Interviewer: The target is the toxin CcdB: MKQFAVYKNKSRNKQAYPYFIDVQADMLAHLNTRLVMPLTPKANSNSQVKALTPVITIEQADYIVLATMITTTDVKNLKAEDAVMDASHLRDPLVSAIDMMILGI

The starting nanobody, numbered sequentially like the target, is: EVQLVESGGGVVQPGRSLRLSCAASGFSLSILTMHWVRQAPGKGLEWIGNILPGLRTLYNPSLKSLVTISRDDSTNTLYLQMNSLRAEDTAIYYCARDTNDLFIMDYWGKGTLVTVSS

The two are predicted to dock like this:
């Protein structure tokens, strides 16, 4: 598991959130939980706050990252076989979303 | 104890509207994401949409123009408004909550049946 890795969601809410992204620092890899944000198809939302919904493309479809739904998950849910991409190129918009939620900047 | 009770189902004519209710007890709707899901006879589960604690709603794009999800925090009740009902909207309708773990809808109601027929 690795910061900015994107995983398939296999749970019962996968139609709402087909993917999630790990945003937890790798320095905290010893914890039994990771901080994650869900991804939903861009078409599911009419959201107007783009700073809080960074866009990520997976297999030629656009998804938004629902930063305000950041939560913890058990590391057992982060299986290597479910990993679909490394989204580390989106570090800046993801960190900016976190800064917006916490600091208002 | 956590309970979710759906109501408002029944037989309706095509083209009509129907509002379903989901009464929640044992927790506050305002702090968790709530979903509506349906299952037509002999079909799998179809996600309709959800409402987040901040009142943002997400919808299945195929249903987006036909449904509206809302909630009333003072009565702890979730709603599904359905318009222009068609025979293919016949299904058992369920409300469900997310836990604080995104990967589990941990409580489901028993469902309410909607039958759309003339």
């Amino acid at each position: 598991m690795k910061q900015f890795a994107v995983y398939k969601n296999k749970s019962r809410n996968k139609q709402a959130y087909p993917y999630f992204i790990d945003v937890q620092a790798d320095m905290l890899a010893h914890l039994n939980t990771r901080l994650v944000m869900p991804l939903t198809p861009k078409a599911n939302s009419n959201s107007q706050v783009k700073a809080l919904t960074p866009v990520i493309t997976i297999e030629q479809a656009d998804y938004i990252v629902l930063a305000t739904m950041i939560t913890t998950t058990d590391v057992k849910n982060l299986k290597a076989e479910d990993a679909v991409m490394d989204a580390s190129h989106l570090r800046d918009p993801l960190v900016s979303a976190i800064d917006m939620m916490i600091l208002g900047i | 104890e956590v309970q979710l009770v759906e109501s408002g189902g029944g037989v309706v004519q095509p083209g009509r509207s129907l509002r379903l209710s989901c009464a929640a007890s044992g927790f506050s709707l305002s702090i968790l994401t709530m979903h509506w899901v349906r299952q037509a006879p002999g079909k799998g589960l179809e996600w309709i949409g959800n409402i987040l604690p901040g009142l943002r709603t997400l919808y299945n794009p195929s249903l987006k123009s036909l449904v509206t999800i809302s909630r009333d925090d003072s009565t702890n009740t979730l709603y599904l408004q359905m318009n222009s009902l068609r025979a293919e909207d016949t299904a058992i309708y369920y409300c469900a909550r997310d836990t604080n773990d995104l990967f589990i809808m941990d409580y489901w109601g028993k469902g309410t049946l909607v039958t759309v027929s003339s």

Designer: Every structure and binding outcome here is a prediction from a modelled interface, not a measurement.

Interviewer: I'm deciding whether to order the variant taking binder aspartate 98 to serine. Does it bind better or worse?

Designer: Worse; predicted binding drops. Asp98, in CDR3, lightly brushes target Asn13 and Tyr17, and the serine variant cannot be placed reliably. The carboxylate may matter more than those faint contacts suggest.

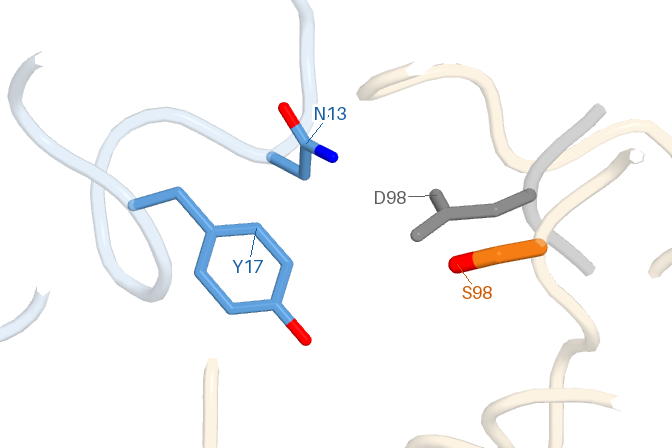
Binder aspartate 98 (old side chain, gray) to serine (new, orange), with target Asn13 and Tyr17 (blue). These views use one predicted model apiece and draw its polar contacts as dashes; the discussion ignores those that don't recur across predictions.

Interviewer: Any binding penalty from threonine 33 to leucine?

Designer: Yes, a predicted penalty. Thr33 in CDR1 just reaches target Tyr17 and Met69, while the variant has no dependable binding geometry. Perhaps leucine is too bulky here.

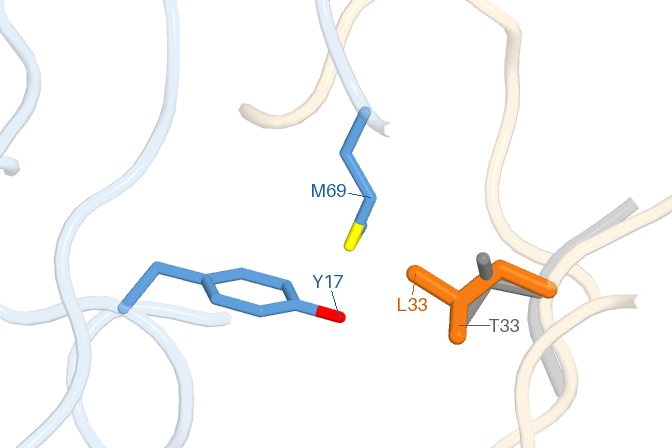
Binder threonine 33 to leucine, with target Tyr17 and Met69.

Interviewer: With leucine 58 to asparagine, leucine 102 to serine and methionine 105 to histidine, would binding suffer?

Designer: Yes, it is predicted to suffer. Leu58 in CDR2 rests against target Thr40, Asn44 and Ser45. In CDR3, Leu102 meets target Pro38 and Thr71, and Met105 meets target Asn13. Polar replacements plausibly spoil this packing, but their placement is uncertain and no single edit can be blamed.

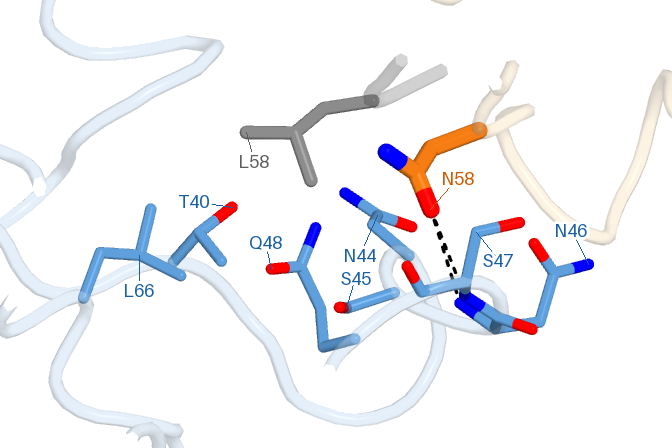
Binder leucine 58 to asparagine, with target residues including Thr40, Asn44 and Ser45.

Interviewer: Does asparagine 100 to alanine make it bind less or more avidly?

Designer: More avidly, by prediction, so this becomes the parent sequence. This CDR3 position hydrogen-bonds to target Thr71 through its backbone, so alanine keeps the bond. Binder Leu102 also gains contact with target Phe20, suggesting that the smaller side chain lets the loop settle differently.

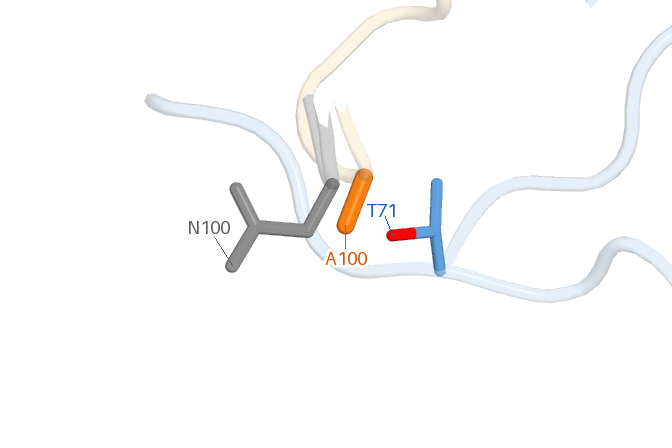
Binder asparagine 100 to alanine, with target Thr71.

Interviewer: Would threonine 33 to alanine, leucine 58 to isoleucine and phenylalanine 103 to leucine make binding weaker or stronger?

Designer: Weaker is the prediction. In this parent, Leu58 still lies against target Thr40, Asn44 and Ser45, whereas Thr33 and CDR3's Phe103 only graze the target. The variant yields no trustworthy arrangement, leaving the cause unresolved.

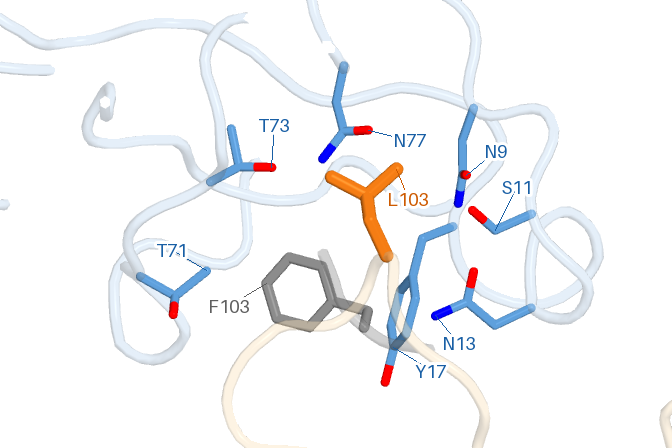
Binder phenylalanine 103 to leucine, overlaid on the parent's pose, with target residues including Asn13, Thr73 and Asn77.

Interviewer: Tell me plainly whether leucine 102 to histidine helps or harms.

Designer: Neither, really, in the prediction, so the parent sequence stays. Leucine touches target Phe20; histidine instead meets target Met69 and Thr71, with a backbone hydrogen bond to target Asn13. It looks like an even trade.

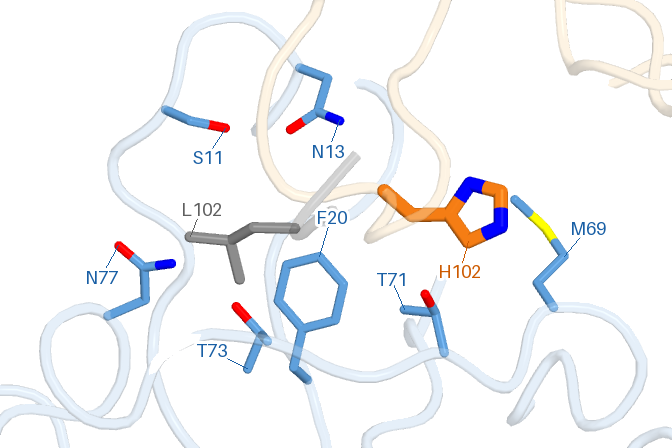
Binder leucine 102 to histidine, with target residues including Asn13, Phe20, Met69 and Thr71.

Interviewer: Suppose I order phenylalanine 103 to glycine. Better or worse?

Designer: Far worse; predicted binding drops sharply, with no reliable placement. Phe103 only skims target Asn13 in this parent, so its contacts don't explain the size of the loss. Glycine removes the ring and frees the backbone, which may unsettle CDR3.

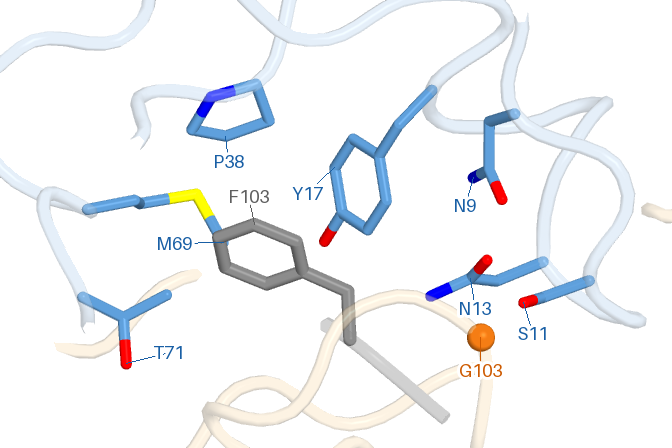
Binder phenylalanine 103 to glycine, overlaid on the parent's pose, with target residues including Asn9, Asn13 and Tyr17.

Interviewer: Any penalty from arginine 56 to valine, alanine 100 to asparagine and phenylalanine 103 to glutamine?

Designer: Yes, a computed penalty. Arg56 in CDR2 loosely borders target residues including Ser47, Val49 and Leu66, and the new contacts are uncertain. This round undoes the helpful alanine and removes the aromatic ring; either could contribute, but neither is isolated.

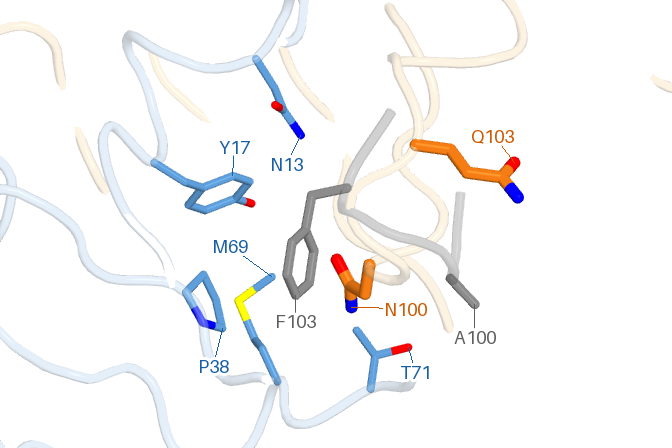
Binder phenylalanine 103 to glutamine and alanine 100 to asparagine, overlaid on the parent's pose, with target residues including Asn13 and Thr71.

Interviewer: Would binding suffer with leucine 55 to phenylalanine, leucine 102 to histidine and isoleucine 104 to alanine?

Designer: No, predicted binding improves greatly, and all three enter the parent sequence. Where Leu102 touched target Phe20, His102 nestles among target Tyr17, Phe20, Pro38 and Met69. It hydrogen-bonds to that methionine's backbone, while its own backbone bonds to target Asn13. A ring with polar nitrogens suits such a mixed pocket.

Binder position 55, in CDR2, has no stable contact before or after, and 104 still just brushes target Asn13. Histidine alone made no difference, so the gain belongs to the combination; perhaps the smaller Ala104 lets it seat properly.

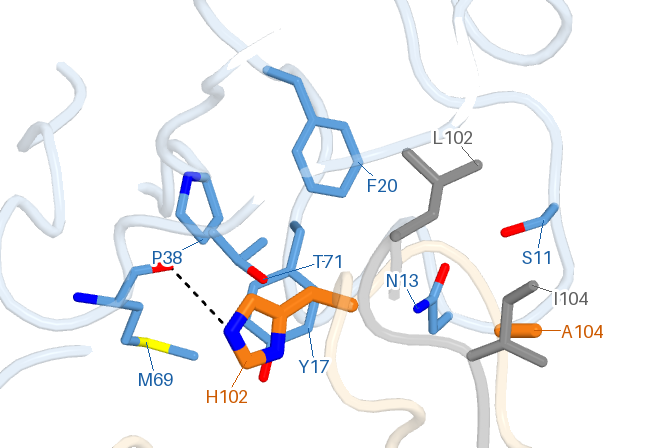
Binder leucine 102 to histidine and isoleucine 104 to alanine, with target residues including Asn13, Tyr17, Phe20, Pro38 and Met69.

Interviewer: Does the aspartate 101 to serine variant bind less or more avidly?

Designer: Far less avidly, as modelled. Asp101 in CDR3 touches and hydrogen-bonds to target Thr73, while serine merely grazes target Phe20, Thr71 and Thr72. Binder His102 gains target Thr71 but loses Pro38 and the bond to Met69, so the aspartate may also position its neighbour.

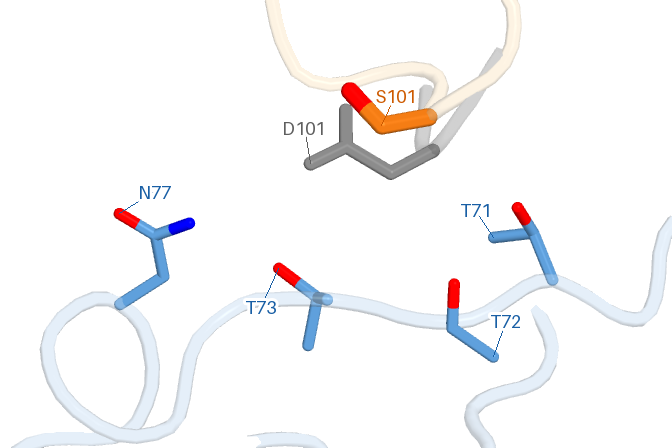
Binder aspartate 101 to serine, with target Thr71, Thr72, Thr73 and Asn77.

Interviewer: Would leucine 29 to phenylalanine make binding weaker or stronger?

Designer: Probably neither; the predictions are roughly equal, and leucine stays. Neither residue at this CDR1 position holds a target contact. Binder Lys64 loses a hydrogen bond to the backbone of target Ser45, apparently at little cost.

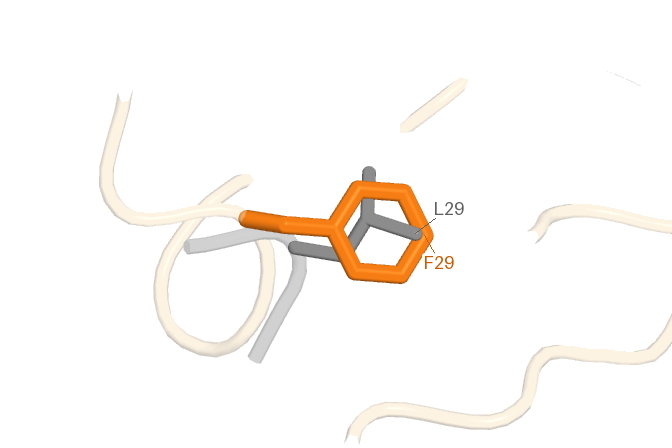
Binder leucine 29 to phenylalanine, with no target residue close enough to draw.

Interviewer: Plainly, does asparagine 50 to glycine help or harm?

Designer: Neither, by prediction, and the parent sequence is unchanged. Asn50 in CDR2 hydrogen-bonds to target Tyr17. Glycine gives that up, and binder Leu58 loses contact with target Asn44, so both interactions seem dispensable.

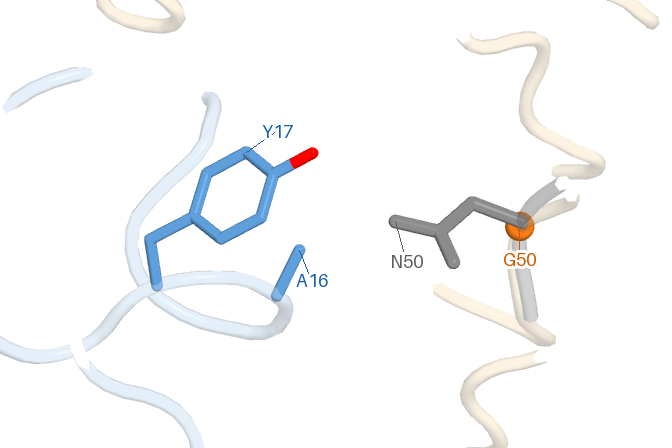
Binder asparagine 50 to glycine, with target Ala16 and Tyr17.

Interviewer: I'm considering aspartate 101 to asparagine. Better or worse than the parent sequence?

Designer: Worse; computed binding drops. Asparagine leans on target Thr71 instead of bonding to Thr73. The bonds from binder Ala100 to target Thr71 and binder His102 to target Met69 vanish too, despite new packing elsewhere. Since the shapes are similar, aspartate's charge or its paired acceptor oxygens probably matter.

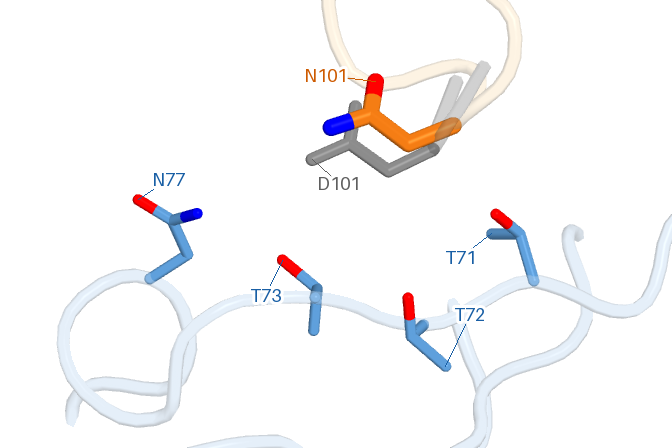
Binder aspartate 101 to asparagine, with target Thr71, Thr72, Thr73 and Asn77.

Interviewer: Any binding penalty from histidine 35 to arginine?

Designer: Yes, a large predicted penalty. His35 in CDR1 sits against target Tyr17, and the arginine variant finds no convincing fit. A long, charged chain may be unable to occupy the compact ring's space.

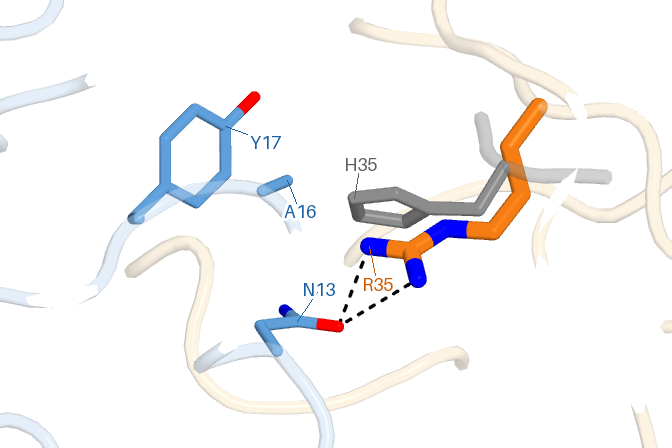
Binder histidine 35 to arginine, with target Asn13, Ala16 and Tyr17.

Interviewer: If we change histidine 102 to isoleucine, would binding suffer?

Designer: Yes, severely, according to the prediction. Isoleucine keeps the backbone bond to target Asn13 and touches target Phe20 and Thr71, but gives up Tyr17, Pro38 and Met69. Binder Asp101 also loses its bond to target Thr73. Hydrophobic bulk apparently cannot replace a flat, hydrogen-bonding ring in this parent.

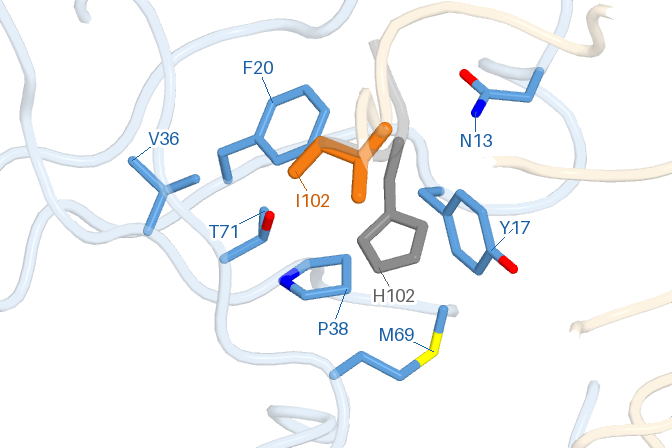
Binder histidine 102 to isoleucine, with target residues including Tyr17, Phe20, Pro38 and Met69.

Interviewer: With leucine 52 to isoleucine, leucine 58 to asparagine and phenylalanine 103 to aspartate, does it bind less or more avidly?

Designer: Much less avidly, the model predicts. Binder Leu52, in CDR2, touches target Met69, Leu58 covers the patch around target Thr40, and Phe103 now lies against target Phe20, Thr73, Asn77 and Leu78. Burying a charge in that partly greasy site could be costly, but the variant's geometry is unresolved and the edits cannot be separated.

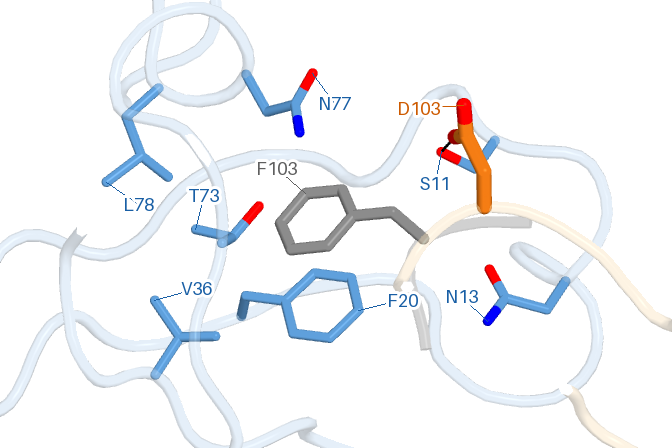
Binder phenylalanine 103 to aspartate, with target residues including Phe20, Thr73, Asn77 and Leu78.

Interviewer: Weaker or stronger with asparagine 50 to proline, tyrosine 59 to phenylalanine and aspartate 101 to tyrosine?

Designer: Far weaker is the expectation, and no credible complex emerges. Tyr59 in CDR2 bonds to target Asn44 backbone to backbone, which phenylalanine could in principle preserve. Losing Asp101's bond to target Thr73 fits earlier rounds, though proline might also distort the binder at 50.

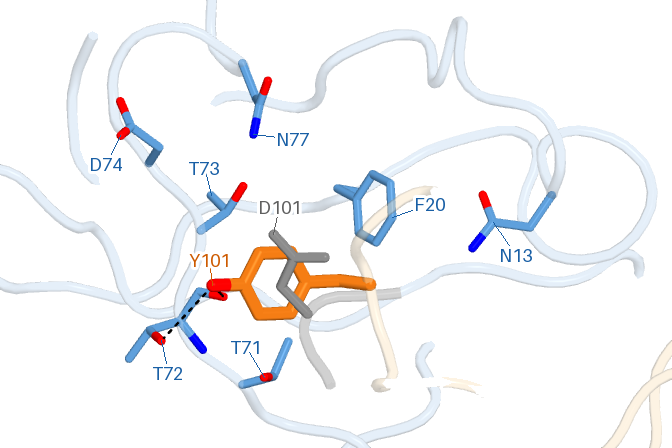
Binder aspartate 101 to tyrosine, with target residues including Thr71, Thr73 and Asn77.

Interviewer: Tell me whether threonine 57 to glutamine helps or harms.

Designer: It helps predicted binding and joins the parent sequence. Thr57 in CDR2 brushes target Asn44, and glutamine extends that light touch to Ser45 and Asn46. Binder Arg56 gains a hydrogen bond to the backbone of target Ser47, so the benefit may be indirect.

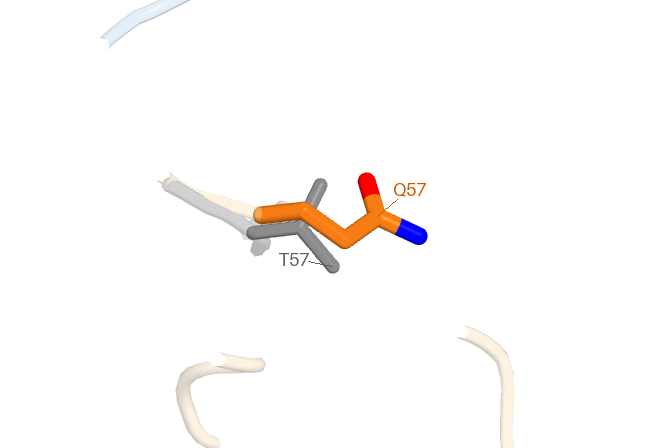
Binder threonine 57 to glutamine, with no target residue close enough to draw.

Interviewer: What if I order leucine 32 to tyrosine, leucine 52 to isoleucine and arginine 56 to leucine? Better or worse?

Designer: Better; predicted binding improves, and all three are kept. Position 32 in CDR1 still makes no lasting contact, and Ile52 retains target Met69. Leu56 rests against target Ser47 in place of arginine's hydrogen bond, while binder Phe55 now reaches target Val49, Thr53 and Leu66. That largely hydrophobic packing may explain the gain, though no single edit can claim it.

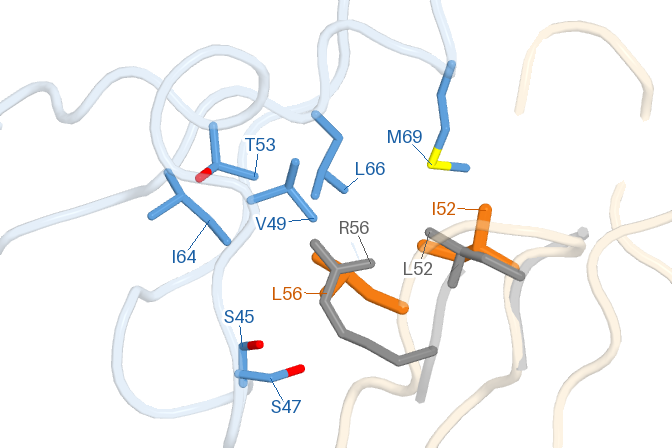
Binder arginine 56 to leucine and leucine 52 to isoleucine, with target residues including Ser47, Val49, Leu66 and Met69.

Interviewer: Which design comes out best overall?

Designer: That one, predicted to bind far better than the start. It carries Tyr32, Ile52, Phe55, Leu56, Gln57, Ala100, His102 and Ala104.

Its sequence is: EVQLVESGGGVVQPGRSLRLSCAASGFSLSIYTMHWVRQAPGKGLEWIGNIIPGFLQLYNPSLKSLVTISRDDSTNTLYLQMNSLRAEDTAIYYCARDTADHFAMDYWGKGTLVTVSS

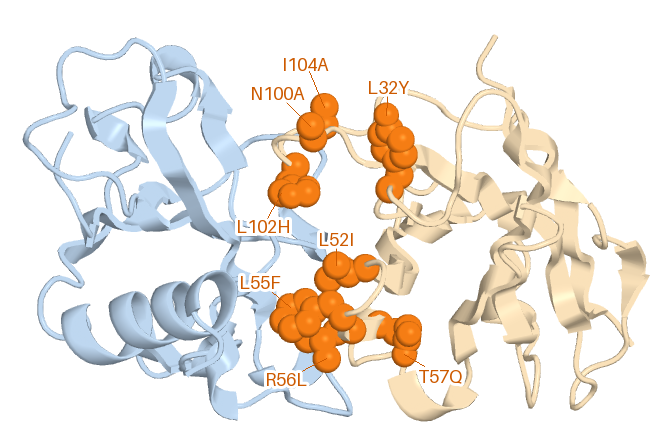
The whole final complex, with the target pale blue, the binder pale orange and side chains that differ from the start as orange spheres.

Interviewer: So what does this target want from a binder?

Designer: The predictions favor a CDR3 whose residues work together: aspartate at 101 bonding to target Thr73, histidine at 102 among target Tyr17, Phe20, Pro38 and Met69, and phenylalanine at 103 against target Phe20. Small alanines flank them at 100 and 104, though only the first is shown to help alone.

In CDR2, they favor hydrophobic side chains at 52, 55 and 58, covering target Met69, Val49, Leu66 and Thr40, with glutamine at 57. Binder His35 and Asp98 are worth keeping beside target Tyr17. The unedited framework adds contacts, from Leu45 and Trp47 to target Gln15 and from Lys64 to target Asn46.

They disfavor replacing either CDR3 aspartate, stripping the ring from 102 or 103, or putting leucine at 33 or arginine at 35. They also favor judging edits in context, since histidine at 102 is neutral alone yet becomes hard to replace once other positions change.